The target was a bacterial ribonuclease P protein component.

Target sequence: MKKQSYRKAQRITSSAGFKEIYQQGVWKSSRNFVTITCRNARGAGRLGITVSKKAGNAVRRNRIKRLIREFFRLNKALFPEGCDVIVMARKDMPQLSYPEVCRELTDLFERKDRT

Starting nanobody, numbered sequentially along the chain: QVQLVESGGGLVQAGDSLRLSCAASGRDFSRYDMGWFRQALGKEREFVAVIISSDGSTYYTDSVKGRFTISRDNAKNTVYLQMNSLKPEDTAVYYCARAIRNVRDYYEEEQAYNYWGQGTQVTVSS

The two are predicted to dock like this:
Amino acid sequence: MKKQSYRKAQRITSSAGFKEIYQQGVWKSSRNFVTITCRNARGAGRLGITVSKKAGNAVRRNRIKRLIREFFRLNKALFPEGCDVIVMARKDMPQLSYPEVCRELTDLFERKDRT
Amino acid sequence: QVQLVESGGGLVQAGDSLRLSCAASGRDFSRYDMGWFRQALGKEREFVAVIISSDGSTYYTDSVKGRFTISRDNAKNTVYLQMNSLKPEDTAVYYCARAIRNVRDYYEEEQAYNYWGQGTQVTVSS
Repeated sequence: MKKQSYRKAQRITSSAGFKEIYQQGVWKSSRNFVTITCRNARGAGRLGITVSKKAGNAVRRNRIKRLIREFFRLNKALFPEGCDVIVMARKDMPQLSYPEVCRELTDLFERKDRT
Repeated sequence: QVQLVESGGGLVQAGDSLRLSCAASGRDFSRYDMGWFRQALGKEREFVAVIISSDGSTYYTDSVKGRFTISRDNAKNTVYLQMNSLKPEDTAVYYCARAIRNVRDYYEEEQAYNYWGQGTQVTVSS
């Protein structure tokens, strides 16, 4: 089993799946991101990505999605086992570099839940 | 289950005022942040206002600041939106929403709200 390999089937793809996580998950926020983490009943964790249309045009939003996927692929250990995670890019997000995305998301995932 | 029922919409002229009401069913109304969103024809639903349950703080989208006031009456399980100096661009369906949890840091994100009313139409003629 490859440590850095994340199959497309490990992506949250249905609107019903997103909705369940929004309703049941634990929310954390930073200046540019929100993460929602929800324990799933079985199996490997999944990643969902939501980018606000107010974060930019389609080119910018697709770039943000690519950066978040790269972060997930290379930083699997930061993601809690057995959980679905949604990463939401917030409105009015500046043009972040990949290192800036990594710093902010790493901080966000390493913070302890308050409740 | 929680139900939210908006009322008070209608057709008015620019410069008029209108007060929307949202009656909430269910228990523990006073514990939840409450918001108003609106959706104009052909546009995405957008945040209008929120009232934070813990301290009564209110926040508004920029285009309505100084004209709209959100308030709540916990005894009546009701949230209000007082809309003054209405403009044609305020024409939209207005939705009441209840937050999943404290939304102080992400109140503009509609995904943070798990119960929604059916909406009430507000039409402002020029």

All structures were predicted, and every statement about binding rests on computed assessments of their interfaces rather than on measurement.

The first round combined Y107P and Q111E in the nanobody's CDR3 and was predicted to be beneficial. Position 107 had no stable target contact as either residue. E111 still lay against target Y22 but lost M88, while binder E108 switched its salt bridge from K91 to R90. Proline may have stiffened the loop, though neither mutation was isolated here. Both were carried forward.

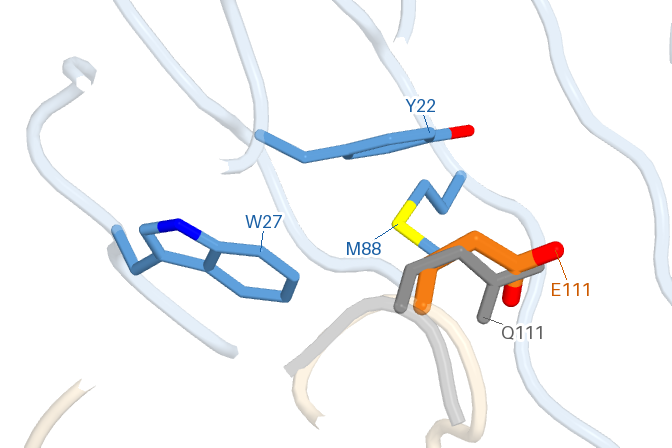
Q111E near target Y22, W27 and M88, with the old side chain gray, the new one orange and target residues blue. The close-ups each come from a single predicted structure, whose polar contacts are dashed; only those that persist from model to model count as bonds in the text.

Y106M, also in CDR3, ranked far below the current lead. The tyrosine had rested against W27 on a target strand, whereas methionine yielded no reliable pose. A flexible chain probably could not replace the broad contact between aromatic rings.

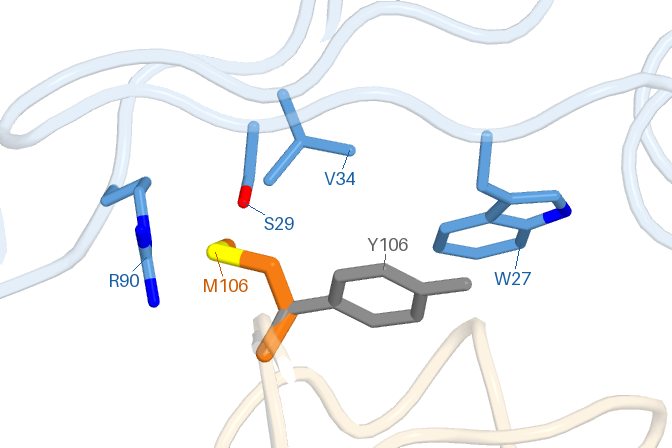
Y106M overlaid on the earlier pose, with target W27, S29, V34 and R90.

The CDR3 pair I100L and E111Q was predicted to be neutral. Leucine touched target Q23 as isoleucine had, and glutamine kept the contact with Y22, consistent with conservative exchanges. Framework E46 gained a salt bridge to target K54 without evident benefit, and the lead was unchanged.

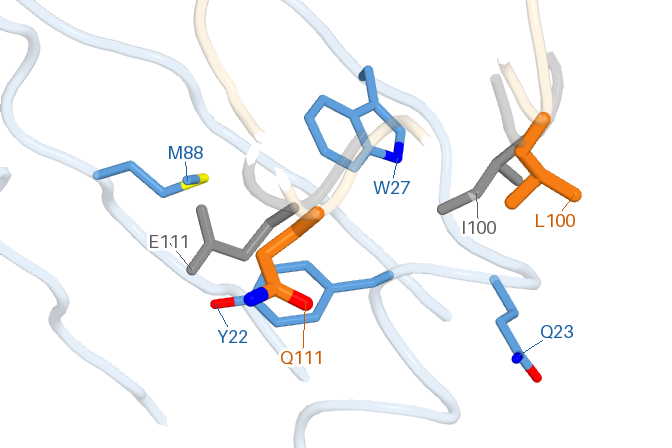
I100L and E111Q with target Y22, Q23, W27 and M88.

Y106R was computed to be strongly unfavorable. The ring contact with target W27 gave way to a complex that could not be placed with confidence. Besides removing the ring, arginine may have brought unwelcome positive charge near target R90 and K91.

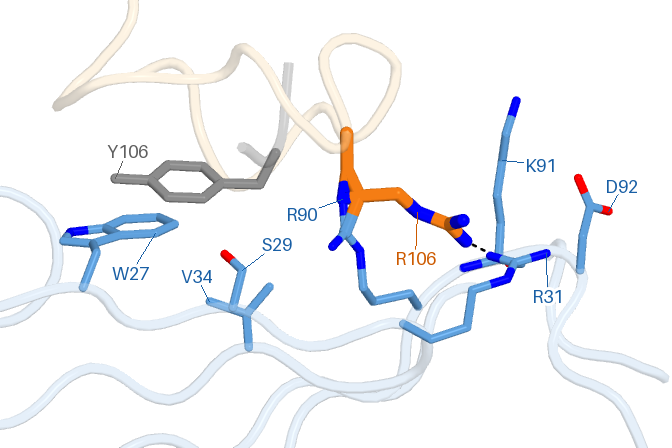
Y106R with target W27, S29, R31, R90 and K91.

Together, I100N and Y106F were predicted to improve binding, and both entered the lead. Phenylalanine preserved the packing on target W27. Asparagine only grazed Q23, where isoleucine had packed, but neighboring binder R101 gained a hydrogen bond to the backbone of target Y22. A small loop adjustment may have let the arginine reach the target helix.

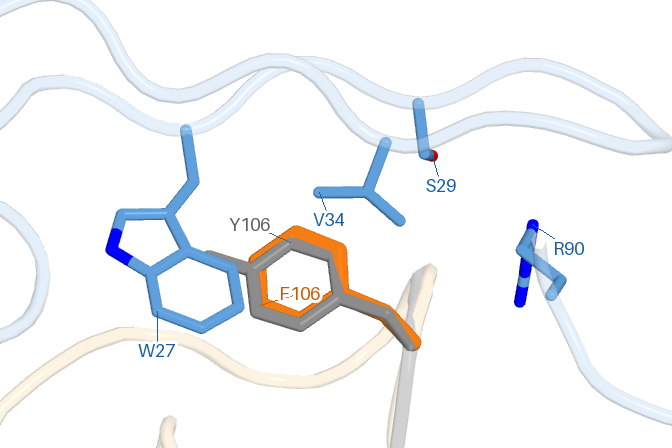
Y106F with target W27, S29, V34 and R90.

Combining F106G with E108D was expected to hurt considerably. In the lead, F106 met target W27, while E108 paired with R90 and lay against K91; the variant had no dependable pose. Glycine removed the ring and aspartate shortened the acid's reach, and either could have contributed.

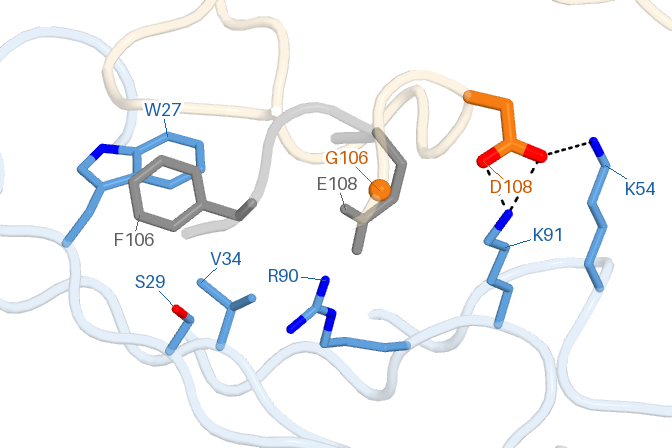
F106G and E108D with target W27, S29, R90 and K91.

The single CDR3 mutation E109I ranked higher and became the current lead. Glutamate had touched target M88, whereas isoleucine contacted both M88 and W27, and binder E111 regained M88. A compact hydrocarbon side chain probably suited this nonpolar strand surface better than a carboxylate.

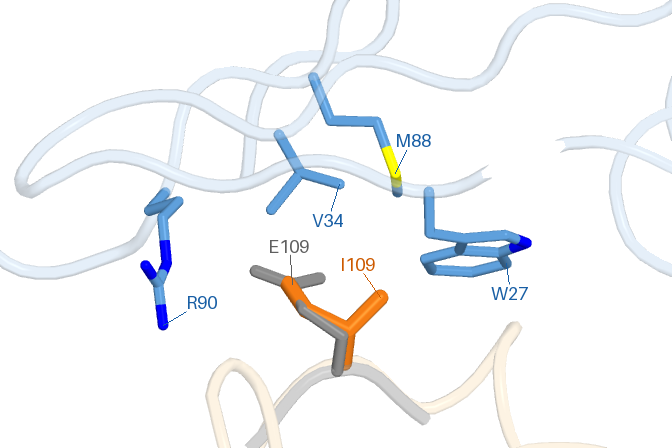
E109I with target W27, V34, M88 and R90.

R101Y with I109Q was predicted to be strongly deleterious. In the lead, R101 hydrogen-bonded to the backbone of target Y22, Q23 and G25 and lay against W27; tyrosine kept only the W27 contact. Q109 touched V34 instead of W27 and M88, and the salt bridge from binder E46 to K54, by then present in the lead, disappeared. Both polar anchoring and nonpolar packing seemed to suffer.

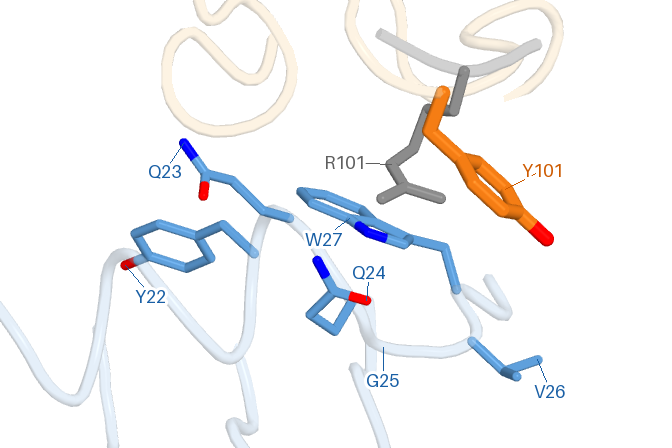
R101Y beside the target segment from Y22 to W27.

F106W ranked lower than the lead. The larger ring kept target W27 and extended to K28 and S29, but binder E111 lost M88. The added bulk may have nudged the loop away from its better fit.

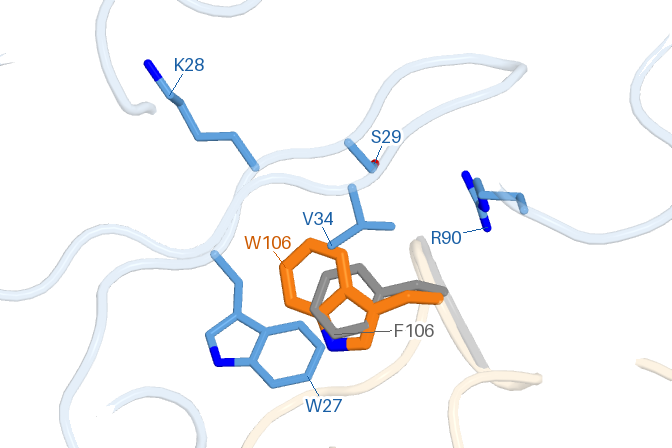
F106W with target W27, K28, S29 and V34.

A large impairment of binding was predicted for R101V with I109E. Valine touched target W27 but could not supply arginine's hydrogen bonds to the backbone, and E109 retained M88 without W27. The bridge from binder E46 to K54 was again lost. The drop exceeded the earlier gain from E109I, suggesting that removing R101 carried its own cost.

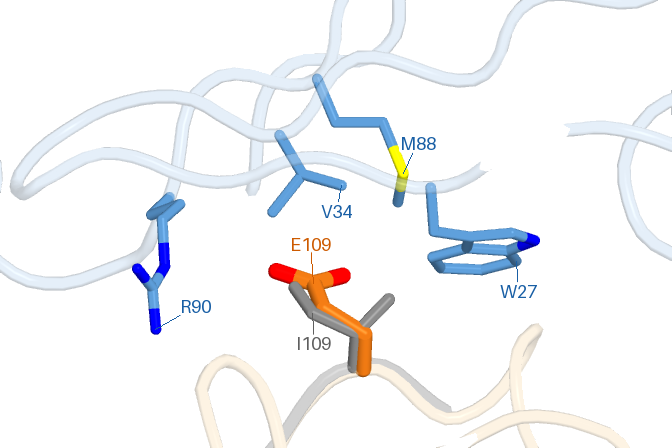
I109E with target W27, V34, M88 and R90.

Restoring tyrosine through F106Y was computed to be neutral, and the lead kept phenylalanine. Either ring packed against target W27, so the hydroxyl appeared unimportant. This pointed to I100N as the likelier source of the gain in the fifth round, although the background had since changed.

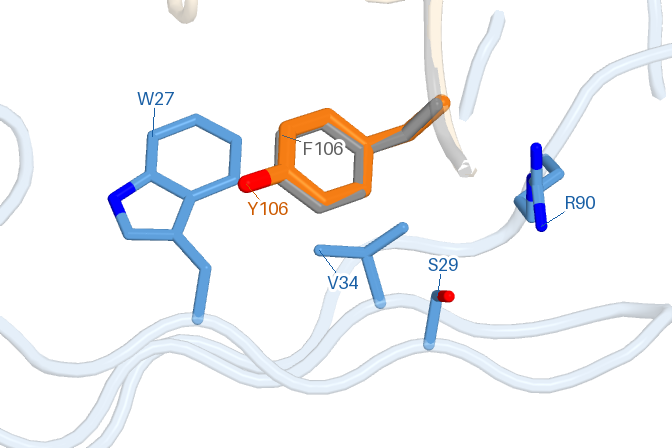
F106Y with target W27, S29, V34 and R90.

E111Q alone left the ranking essentially unchanged and was not adopted. Both side chains contacted target Y22 and M88, suggesting that their shared shape mattered more than charge. By inference, the first round may have owed more to Y107P.

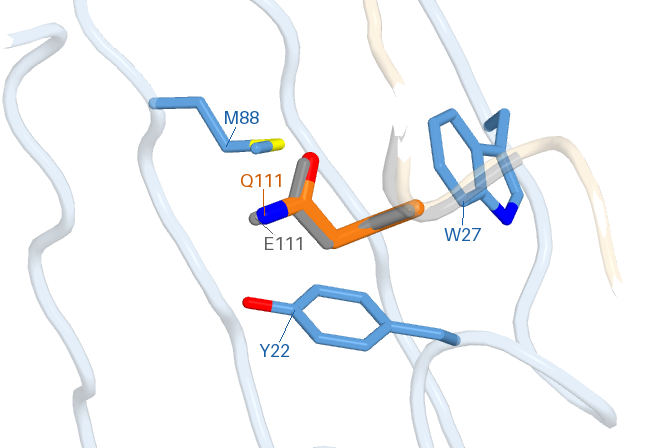
E111Q with target Y22, W27 and M88.

F106N was expected to hurt substantially. Asparagine scarcely reached target W27, and the nanobody shifted. Framework E44 and E46 lost their salt bridges to K53 and K54, E44 paired with target R31 instead, and binder R45 approached the like-charged K91. The ring at 106 thus appeared to help set the orientation of the whole binder.

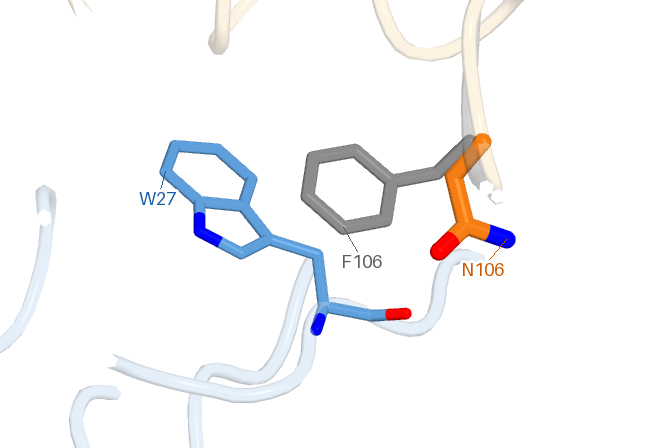
F106N with target W27, the old binder overlaid on the new pose.

I109W was computed to be highly unfavorable. Tryptophan touched target W27 and M88, as isoleucine had, but binder E111 moved from M88 to W27 and E108 lost its packing against K91. The site probably lacked room for so large a ring without disturbing its neighbors.

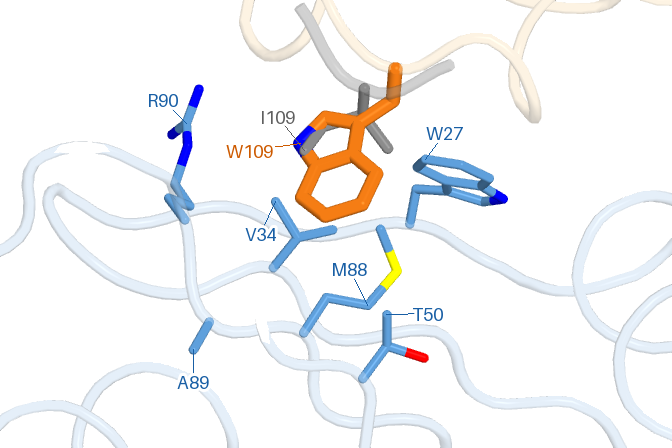
I109W with target W27, V34, M88 and R90.

Paired with A112M in CDR3, I109F was predicted to be deleterious. F109 added target V34 to its contacts with W27 and M88, and M112 touched W27 as alanine had. Despite new contacts elsewhere, binder R101 no longer packed on W27, D105 lost its backbone hydrogen bond to R90, and E108 came away from K91. Crowding was plausible, but could not be assigned to either mutation.

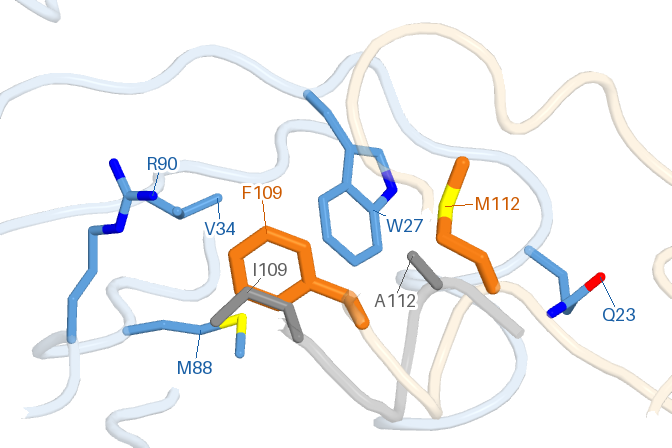
I109F and A112M with target Q23, W27, V34 and M88.

The variant carrying E111F and A112Y ranked much lower. E111 had lain against target Y22 and M88, and A112 against W27, but with both aromatics no trustworthy pose emerged. The rings may have been too bulky for this part of the interface.

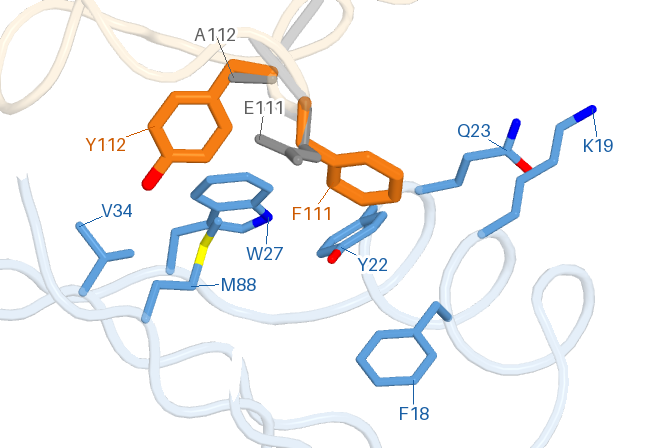
E111F and A112Y overlaid on the earlier pose, with target Y22, W27 and M88.

D105E with E111R, both in CDR3, was predicted to impair binding severely. E105 formed a salt bridge with target R90 in place of the backbone hydrogen bond, while R111 kept Y22 but exchanged M88 for F18. The new ion pair evidently did not compensate, and arginine may have been a poor match for this basic target.

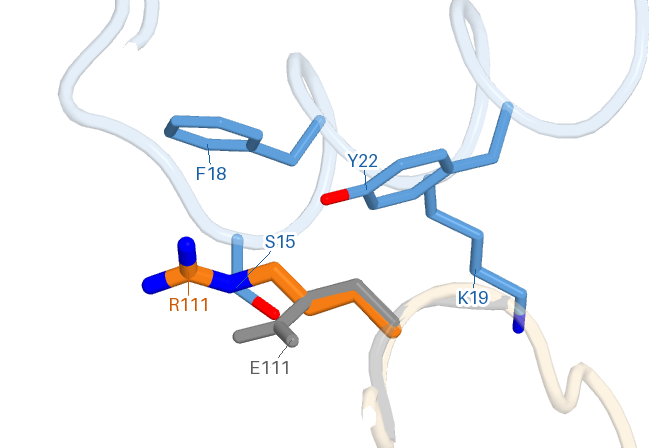
E111R with target F18, K19 and Y22, the old binder overlaid on the new pose.

D105G with A112M was computed to be markedly unfavorable. Glycine retained the backbone hydrogen bond to target R90, and methionine still touched W27. Binder F106 spread onto K28, S29 and V34, while R101 lost its bond to Y22 and E111 lost M88. A looser loop or crowding at 112 might have been responsible, but the contacts did not distinguish them.

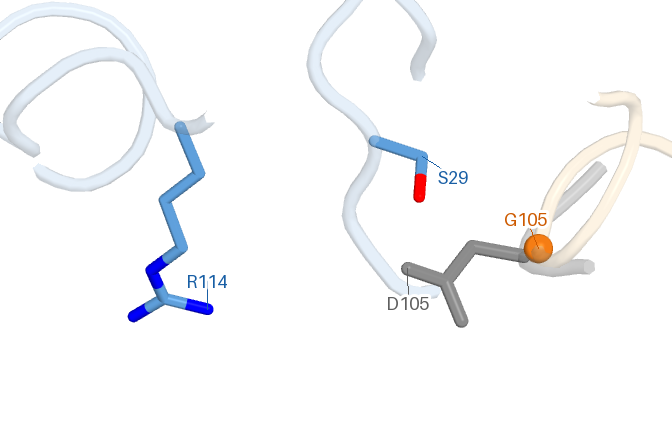
D105G with target S29 and R114.

The best design overall came from the seventh round and carried I100N, Y106F, Y107P, E109I and Q111E. It ranked far above the starting nanobody, with a confidently predicted interface.

Final sequence: QVQLVESGGGLVQAGDSLRLSCAASGRDFSRYDMGWFRQALGKEREFVAVIISSDGSTYYTDSVKGRFTISRDNAKNTVYLQMNSLKPEDTAVYYCARANRNVRDFPEIEEAYNYWGQGTQVTVSS

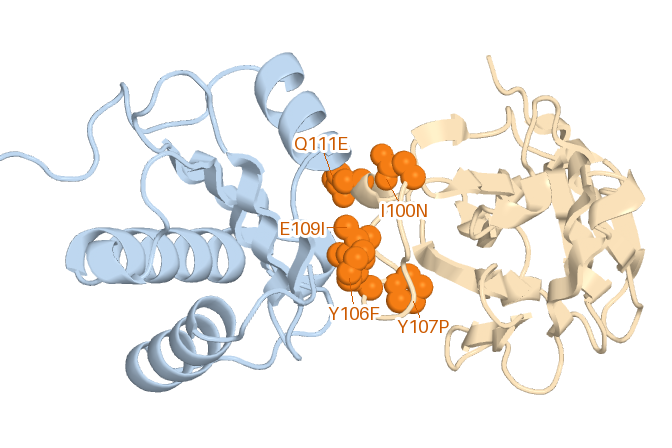
The final complex, with the target pale blue, the binder pale orange and side chains that differ from the start as orange spheres.

The predictions favored a CDR3 fitted closely around target W27 and M88. Binder position 106 called for phenylalanine or tyrosine against W27; tryptophan did less well, and nonaromatic replacements did far worse. Position 109 favored compact, hydrophobic isoleucine, and 111 accepted glutamate or glutamine against Y22 and M88. Arginine at 101, bonded to the target backbone at Y22, Q23 and G25, and a small alanine at 112 appeared worth keeping, although both were changed only alongside other mutations. P107 and N100 accompanied gains while making little or no target contact.

Around this core, the preferred model matched basic target residues with binder acids: E108 with R90 and K91, and framework E44 and E46 with K53 and K54, while D105 made a backbone hydrogen bond to R90. The predictions argued against losing the ring at 106, giving up the R101 hydrogen bonds, or adding bulk at 109, 111 and 112, since extra contacts from larger side chains often came at the expense of existing ones.